Scientist: The target is the bacterial ribosomal silencing factor RsfS: MAVTPFELARIAAVAADDKKAKDILVLDLSDQTDVCDYFVICTGDNARMADSIVDEIREKIRKNTGLSPLSTEGREGLKWILVDYGSVVVHVFQPEVRDYYRLERLWEDAPRVDVGLEA

The starting nanobody, numbered sequentially rather than by an antibody scheme, is: EVQLVESGGGLVQPGGSLTLSCAASGFTLSERVTAWYRQAPGKKRELVAGVLPNGITGYMDSVKGRFTISRDNAKNSVYLQMNSLRAEDTAVYYCAAFDLNDPDLNYWGQGTLVTVSS

Predicted complex (target, then binder):
């Protein structure tokens, strides 16, 4: 079976969870944009943690699907990293930036998707 | 030389439409998060809509379904199409651009006034 957008989002979320990311959200954007199907949003407490989360997500997705990101933005600063896989877009924030910009609120009414992470 | 310039504001009746424009010079808008904010008299500045470098758009609930943000990379510009305008949309609208690598490095326009009144 080809990897579905949902499975890709799940792999990213699980990888983030394995690296102790906080506030992990998977949002269904299919009714809000035609550019992607899911956001995966999470928080790393500091730059080192944020970088480690991104590395784990990329490694797990590559290992399980063979996919590489179409683009990565914010990797130099490690405060807000955007990893674009087309159908899934991953956001890794440090806490200050997540609260300061509040830009994630633009999608916070999107349906939250349960990908099987620990409750 | 680095500049964001908003235009398109004006007086409009409730239910009307306006298109706001934000033209960037001196930097590439598509490499940044671009957002529209607004500030009504006596209120704090609030987020309205945004577009990510990869082109994904988002909206606050108060404007969802009525406003559309778009970006034209060739013209280095972002637009806000405002439909079904209401009195509560009256505000100065600001265009802003934020660098994901340095979130403290940001650019703001001067603002354009939108008045929705009978």
């Amino acid at each position: 079976m080809a990897v579905t957008p949902f499975e890709l989002a799940r792999i990213a979320a699980v990888a983030a969870d394995d690296k102790k990311a906080k506030d992990i959200l998977v949002l269904d954007l299919s009714d809000q944009t035609d550019v992607c199907d899911y956001f995966v949003i999470c928080t790393g407490d500091n730059a080192r943690m944020a970088d480690s989360i991104v590395d784990e997500i990329r490694e797990k997705i590559r290992k399980n699907t063979g996919l590489s990101p179409l683009s990565t933005e914010g990797r130099e600063g490690l405060k807000w990293i955007l990893v674009d896989y087309g159908s899934v877009v991953v956001h890794v924030f440090q806490p200050e930036v997540r609260d300061y910009y509040r830009l994630e609120r633009l999608w916070e009414d999107a349906p939250r998707v349960d990908v099987g992470l620990e409750a | 030389e680095v500049q964001l310039v908003e235009s398109g504001g004006g007086l409009v009746q409730p239910g009307g439409s306006l298109t706001l424009s934000c033209a960037a010079s001196g930097f590439t808008l598509s490499e940044r998060v671009t957002a529209w904010y607004r500030q009504a008299p006596g209120k704090k500045r609030e987020l309205v809509a945004g577009v990510l470098p990869n082109g994904i758009t988002g909206y606050m609930d108060s404007v969802k379904g009525r406003f559309t943000i778009s970006r034209d990379n060739a013209k280095n510009s972002v637009y806000l199409q405002m439909n079904s305008l209401r009195a509560e949309d009256t505000a100065v609208y600001y265009c802003a651009a934020f660098d994901l690598n340095d979130p403290d490095l940001n650019y703001w326009g001067q603002g354009t006034l939108v008045t929705v009144s009978s």

Colleague: All structures and outcomes here are computed predictions, with no experimental test behind them.

Scientist: What does valine in place of Tyr59, in the binder's CDR2, do?

Colleague: Predicted binding is about the same, so the starting design remains the incumbent, our best so far. Tyr59 makes a backbone-to-backbone hydrogen bond with target Leu106, whereas valine only grazes that residue. Elsewhere, binder Leu100 gains contact with target Leu82. The aromatic ring appears dispensable.

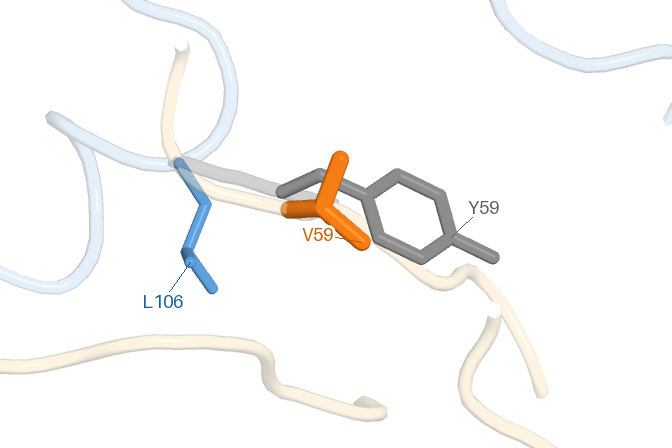
Valine in place of Tyr59 near target Leu106, with the old side chain gray, the new one orange and the target blue. Dashes in these pictures mark polar contacts in a single prediction; the text goes by what most predictions agree on, which may be fewer bonds.

Scientist: How about aspartate in place of Leu52 and glutamine in place of Pro53 in CDR2, with valine in place of Leu100 in CDR3?

Colleague: This variant is predicted to bind far worse. In the incumbent, Leu52 rests against target Leu82, His91 and Trp107, Pro53 brushes Leu82, and Leu100 meets target Glu73 and Trp80. The variant has no reliable placement, so its contacts are unknown. Burying a charge among largely hydrophobic neighbours at 52 is a plausible cost, though it is not isolated.

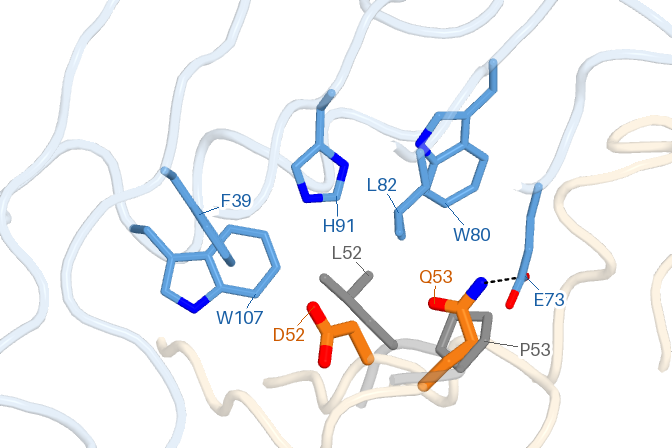
Aspartate in place of Leu52 and glutamine in place of Pro53, with target Phe39, Leu82, His91 and Trp107.

Scientist: And asparagine in place of Leu52, isoleucine in place of Tyr59 and, in CDR3, lysine in place of Asn101?

Colleague: Together they are expected to hurt badly. No trustworthy complex emerges. Besides the leucine, the variant gives up Asn101, which touches target Gly74 and Glu76 and hydrogen bonds to the backbone of Glu76 and Gly77. A long lysine may fit that loop poorly despite the nearby negative charge, but the blame cannot be divided.

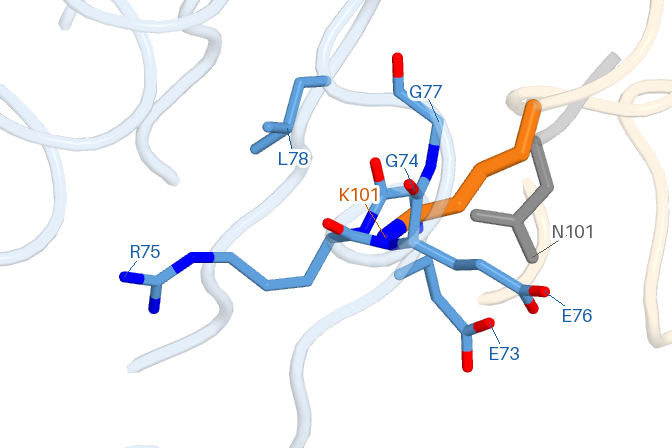
Lysine in place of Asn101, laid onto the incumbent's pose beside target Glu73 through Leu78.

Scientist: What about histidine in place of Ala35 in CDR1, with tyrosine in place of Phe98 and proline in place of Asn101 in CDR3?

Colleague: The prediction is weaker binding. Ala35 originally skims target Leu103, and Phe98 lies against target Tyr101. The new arrangement is uncertain. Proline lacks asparagine's hydrogen bond donors, which could loosen the hold on the target's Glu76 loop, although either other mutation may contribute.

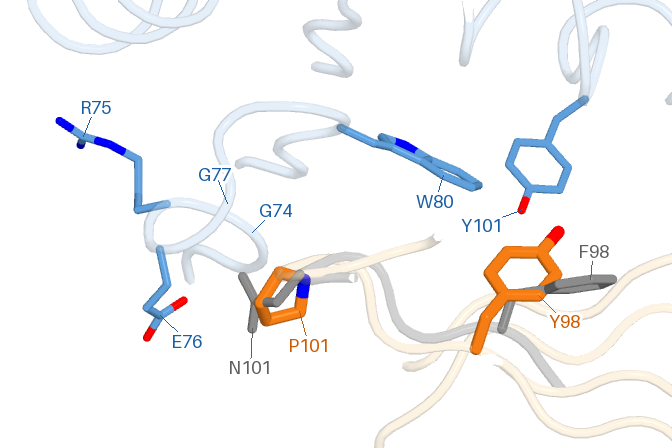
Proline in place of Asn101 and tyrosine in place of Phe98, with target Gly74 through Gly77, Trp80 and Tyr101.

Scientist: What happens with histidine in place of Leu100 alone?

Colleague: It is expected to make little difference, and is not kept. Histidine retains the contacts with target Glu73 and Trp80, reaches Leu82 and hydrogen bonds to Trp80's backbone. Binder Phe98 also reaches Trp80. However, binder Asn101 loses its contact with target Gly74 and its bond to Glu76, so gains and losses may cancel.

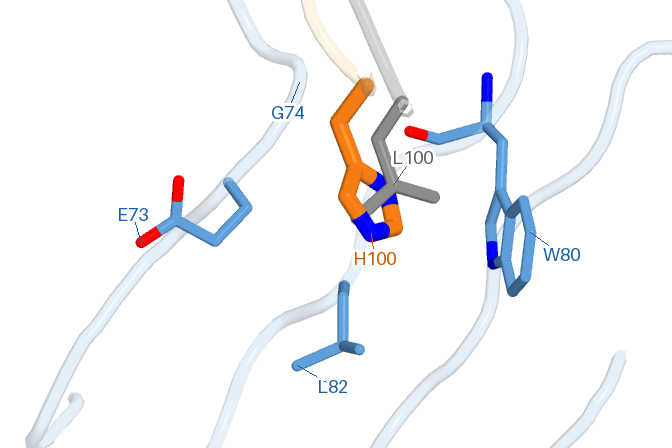
Histidine in place of Leu100, with target Glu73, Gly74, Trp80 and Leu82.

Scientist: Suppose we have phenylalanine in place of Gly58 in CDR2, and arginine in place of Phe98?

Colleague: That pair is predicted to bind much more weakly. Gly58 sits just within reach of target Leu106 and Trp107, where a large ring might not fit. Arginine puts a charge where phenylalanine lay against target Tyr101. Without a dependable structure for the variant, both remain suspects.

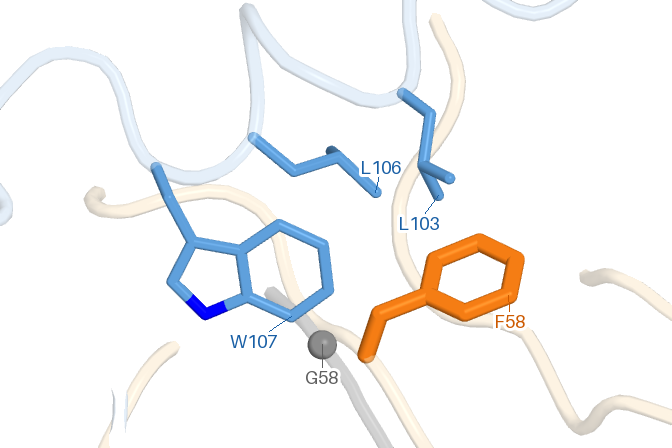
Phenylalanine in place of Gly58, with target Leu103, Leu106 and Trp107.

Scientist: And isoleucine in place of Phe98?

Colleague: This mutation is expected to help, and the variant becomes the incumbent. Isoleucine still lies against target Tyr101, while binder Leu100 gains contact with target Leu82 and binder Asn101 adds a hydrogen bond to target Arg75's backbone. A smaller, branched hydrophobic side chain may let the rest of CDR3 settle closer.

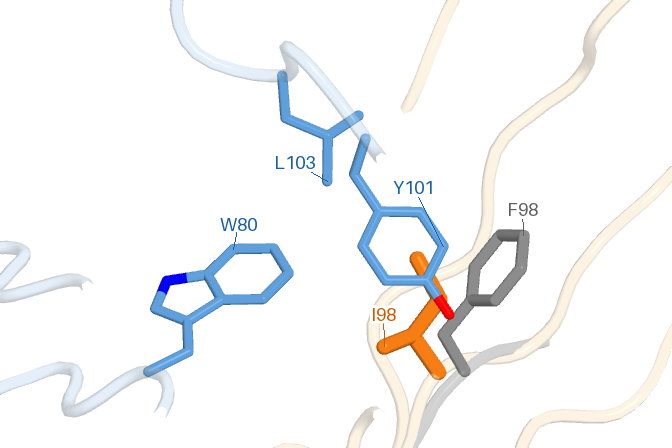
Isoleucine in place of Phe98, with target Trp80, Tyr101 and Leu103.

Scientist: On that background, what does isoleucine in place of Gly58 do?

Colleague: It is predicted to bind worse. Isoleucine itself contacts target Phe39, Leu106 and Trp107, and binder Lys64 reaches target Gln32. But binder Leu52 loses Trp107, and binder Ile56 loses both Phe39 and Trp107. The added side chain seems to displace its neighbours from the hydrophobic patch, where glycine leaves them room.

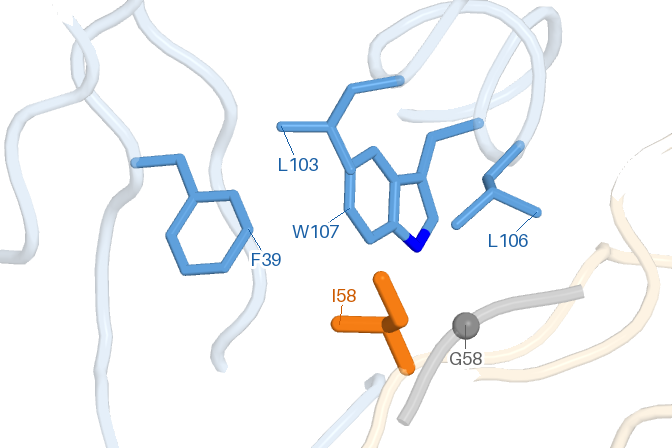
Isoleucine in place of Gly58, with target Phe39, Leu103, Leu106 and Trp107.

Scientist: How about threonine in place of Gly58 with histidine in place of Asn101?

Colleague: Predicted binding is far weaker. The incumbent's Asn101 hydrogen bonds to the backbone of target Gly74, Arg75 and Glu76, a pattern a histidine ring may not reproduce. Threonine could also crowd the space by target Leu106 and Trp107. These are inferences, since the variant cannot be placed with confidence.

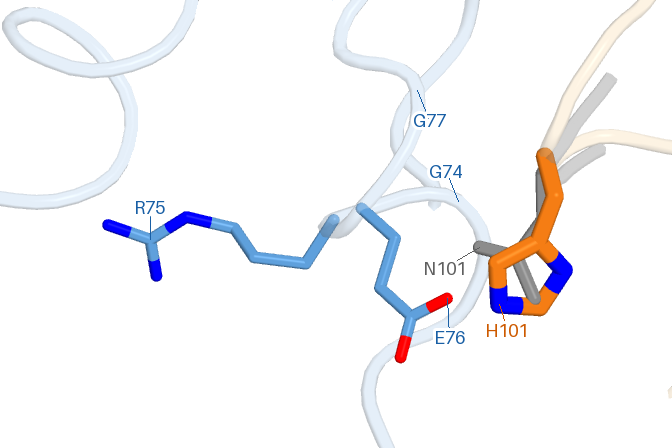
Histidine in place of Asn101, with target Gly74 through Gly77.

Scientist: What about aspartate in place of Asn101?

Colleague: No real change in binding is expected, and asparagine stays. Aspartate shows the same contacts with target Gly74 and Glu76, and hydrogen bonds to the same stretch of backbone. This suggests that a short polar shape matters more here than neutrality.

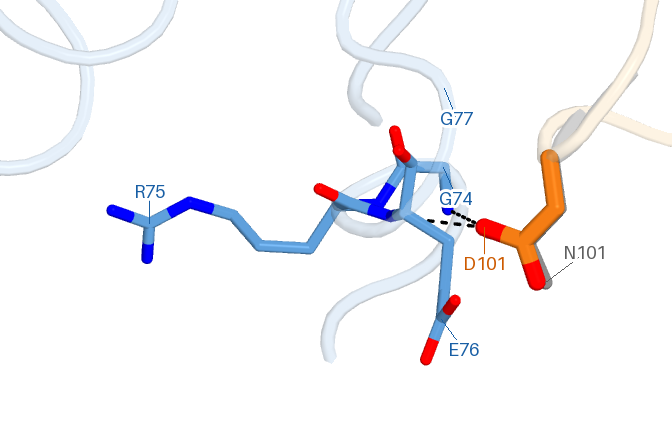
Aspartate in place of Asn101, with target Gly74 through Gly77.

Scientist: And asparagine in place of Gly58 with tyrosine in place of Leu100?

Colleague: They are expected to hurt greatly. The incumbent's Leu100 fits against target Glu73, Trp80 and Leu82, and tyrosine may be too large there. Asparagine also adds bulk where glycine had none. No credible binding geometry is available to distinguish these explanations.

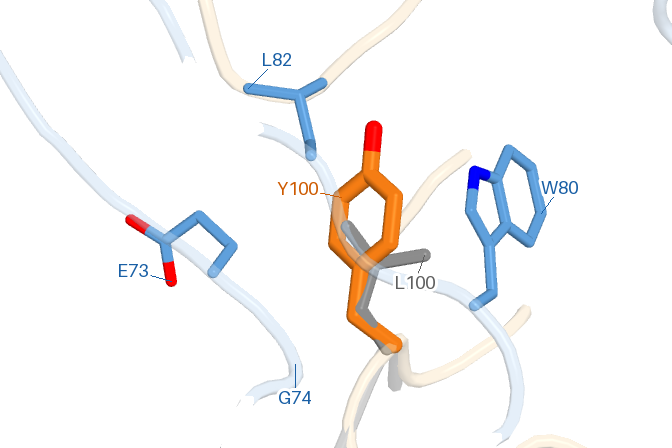
Tyrosine in place of Leu100, with target Glu73, Gly74, Trp80 and Leu82.

Scientist: What of phenylalanine in place of Tyr59 and valine in place of Ile98?

Colleague: The variant is predicted to bind about as well as the incumbent, which stands. Phenylalanine preserves the backbone bond to target Leu106, which needs no hydroxyl. Valine keeps the contact with target Tyr101 and, like isoleucine, is hydrophobic and branched at the beta carbon.

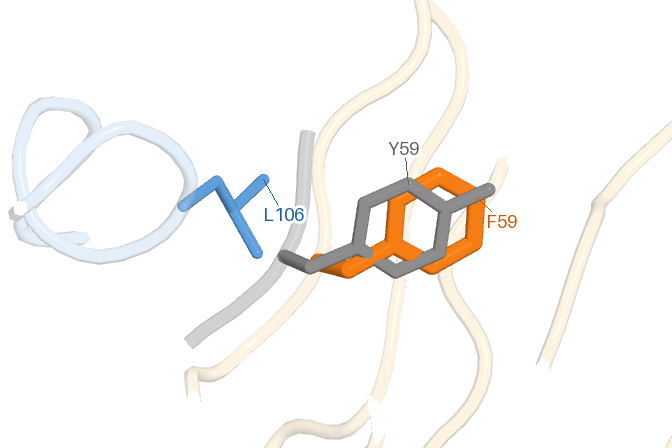
Phenylalanine in place of Tyr59, with target Leu106.

Scientist: How about serine in place of Tyr59, with glycine in place of Pro103 in CDR3?

Colleague: The expected effect is neutral, and neither is carried forward. Serine keeps the backbone bond to target Leu106, and binder Lys64 adds a bond to that residue's backbone. Pro103 contacts target Lys79 and Val97 and bonds through its backbone to target Tyr101, whereas glycine only brushes Lys79 and Tyr101. The contacts do not clearly explain why that loss costs so little.

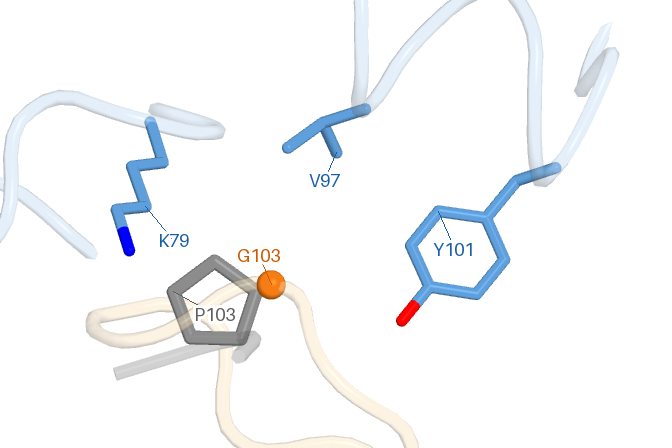
Glycine in place of Pro103, with target Lys79, Val97 and Tyr101.

Scientist: And serine in place of Leu52, with asparagine in place of Asp104 in CDR3?

Colleague: Much worse binding is predicted. Serine is too small and polar to mimic leucine against target Phe39, His91 and Trp107, and asparagine lacks the charge for Asp104's salt bridge with target Lys79. Either loss could matter, and the variant's position on the target is unresolved.

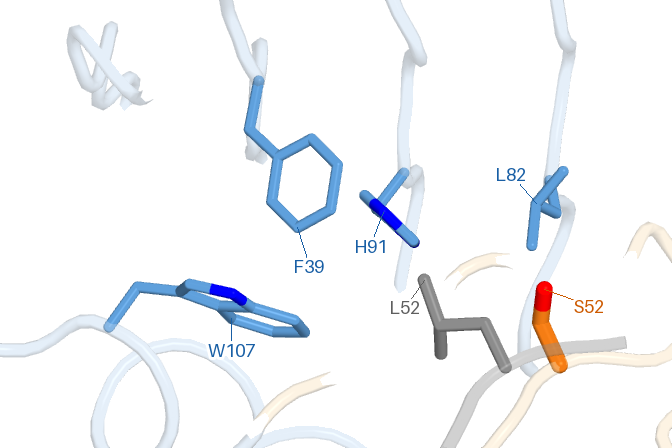
Serine in place of Leu52, with target Phe39, Leu82, His91 and Trp107.

Scientist: What does tyrosine in place of Pro53 do?

Colleague: It leaves predicted binding essentially unchanged, so the incumbent holds. Proline hardly reaches target Leu82, while tyrosine lies against both Leu82 and Glu73. Extra contact here apparently does not guarantee a benefit.

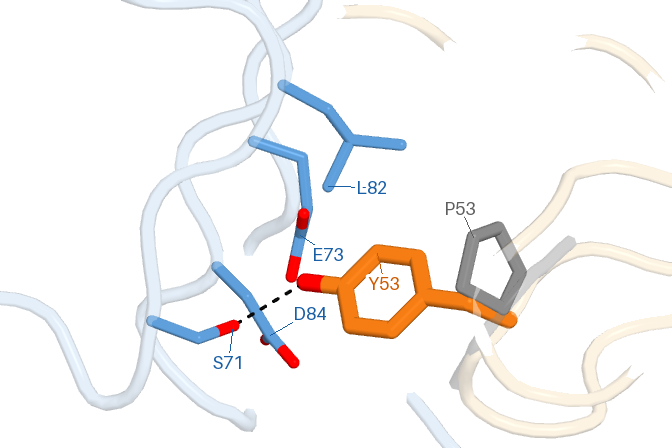
Tyrosine in place of Pro53, with target Ser71, Glu73, Leu82 and Asp84.

Scientist: And threonine in place of Pro53, with aspartate in place of Asn106 in CDR3?

Colleague: This variant is predicted to bind more tightly and becomes the incumbent. Threonine touches target Glu73 and hydrogen bonds to it, offering a donor that proline lacks. Aspartate keeps asparagine's hydrogen bond to target Tyr101 and also rests against that residue. Either mutation, or both, could supply the gain.

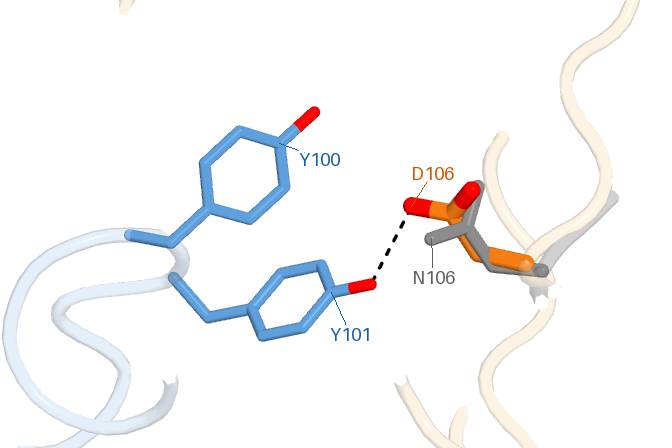
Aspartate in place of Asn106, with target Tyr100 and Tyr101.

Scientist: What about leucine in place of Ile98 and aspartate in place of Leu100?

Colleague: The pair is expected to hurt severely. Leucine keeps target Tyr101 but loses Trp80. Aspartate touches Trp80 and adds a backbone-to-backbone bond with it, but loses target Glu73 and Leu82. Binder Asn101 also loses its bonds to target Gly74 and Glu76. New contacts from binder Asp99 to target Tyr101 and binder Pro103 to target Tyr100 do not compensate. Possibly the carboxylate is repelled by Glu73 and shifts CDR3, though the leucine may share responsibility.

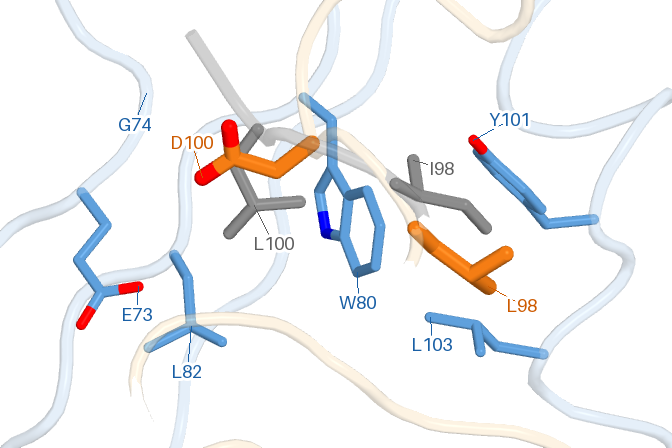
Aspartate in place of Leu100 and leucine in place of Ile98, with target Glu73, Trp80, Leu82 and Tyr101.

Scientist: How about valine in place of Leu29 in CDR1, and threonine in place of Asp106?

Colleague: Binding is predicted to stay level, and neither is adopted. Position 29 makes no lasting target contact with either side chain. Threonine preserves the hydrogen bond to target Tyr101 without aspartate's packing, so a negative charge at 106 seems unnecessary.

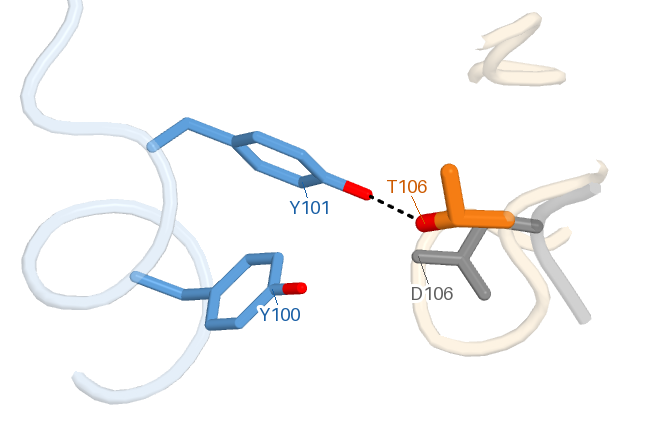
Threonine in place of Asp106, with target Tyr100 and Tyr101.

Scientist: And tyrosine in place of Ala35, with isoleucine in place of Thr53 and histidine in place of Asn54 in CDR2?

Colleague: The combination is predicted to bind better and takes over as incumbent. Where alanine only skimmed target Leu103, tyrosine contacts target Tyr101 and Leu106 and hydrogen bonds to Tyr101's backbone. Isoleucine gives up the hydrogen bond to target Glu73 but still touches it. Histidine trades a bond to target Asp84 for one to Ser71, and lies against Leu82 and Asp84. Binder Leu52 also gains target Leu103. Fuller packing may explain the result, but no single mutation can be credited.

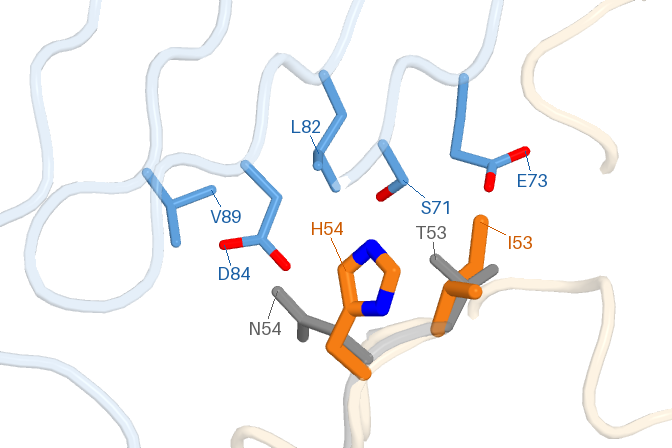
Histidine in place of Asn54 and isoleucine in place of Thr53, with target Ser71, Glu73, Leu82, Asp84 and Val89.

Scientist: Which design is best overall?

Colleague: That variant, carrying Tyr35, Ile53, His54, Ile98 and Asp106. It is predicted to bind far better than the start, with a confidently modelled interface. Its sequence is: EVQLVESGGGLVQPGGSLTLSCAASGFTLSERVTYWYRQAPGKKRELVAGVLIHGITGYMDSVKGRFTISRDNAKNSVYLQMNSLRAEDTAVYYCAAIDLNDPDLDYWGQGTLVTVSS

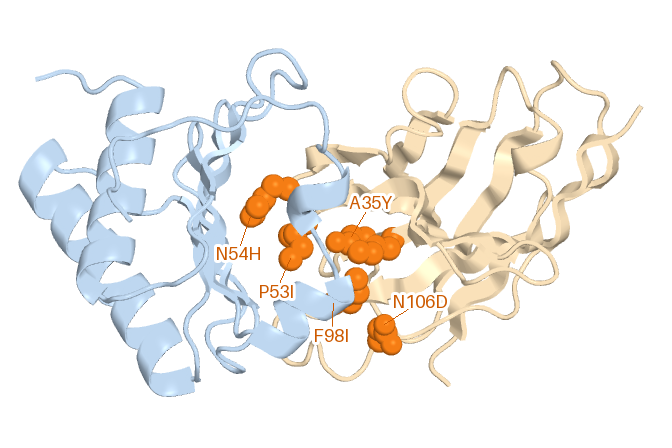
The final complex, with the target pale blue, the binder pale orange and side chains that differ from the start as orange spheres.

Scientist: So what does RsfS want from a binder?

Colleague: The predictions favor hydrophobic packing bordered by hydrogen bonds. In CDR2, Leu52 and Ile56 cover the patch around target Phe39, with Gly58 apparently leaving them room. In CDR3, they favor isoleucine or valine at 98 against target Tyr101, leucine or histidine at 100 against target Trp80, and asparagine or aspartate at 101 for the backbone of the target's Gly74 loop. Binder Tyr35, Ile53 and His54 are favored as a group.

At the polar contacts, binder Asp104 pairs with target Lys79, binder Lys64 with target Asp109, and a small polar residue at 106 bonds to target Tyr101. Binder position 59 works through its backbone and tolerates varied side chains. The predictions argue against adding bulk at 58. Less certainly, because those mutations come in combinations, they also disfavor polar residues at 52, charges at 98 or 100, and large side chains or proline at 101.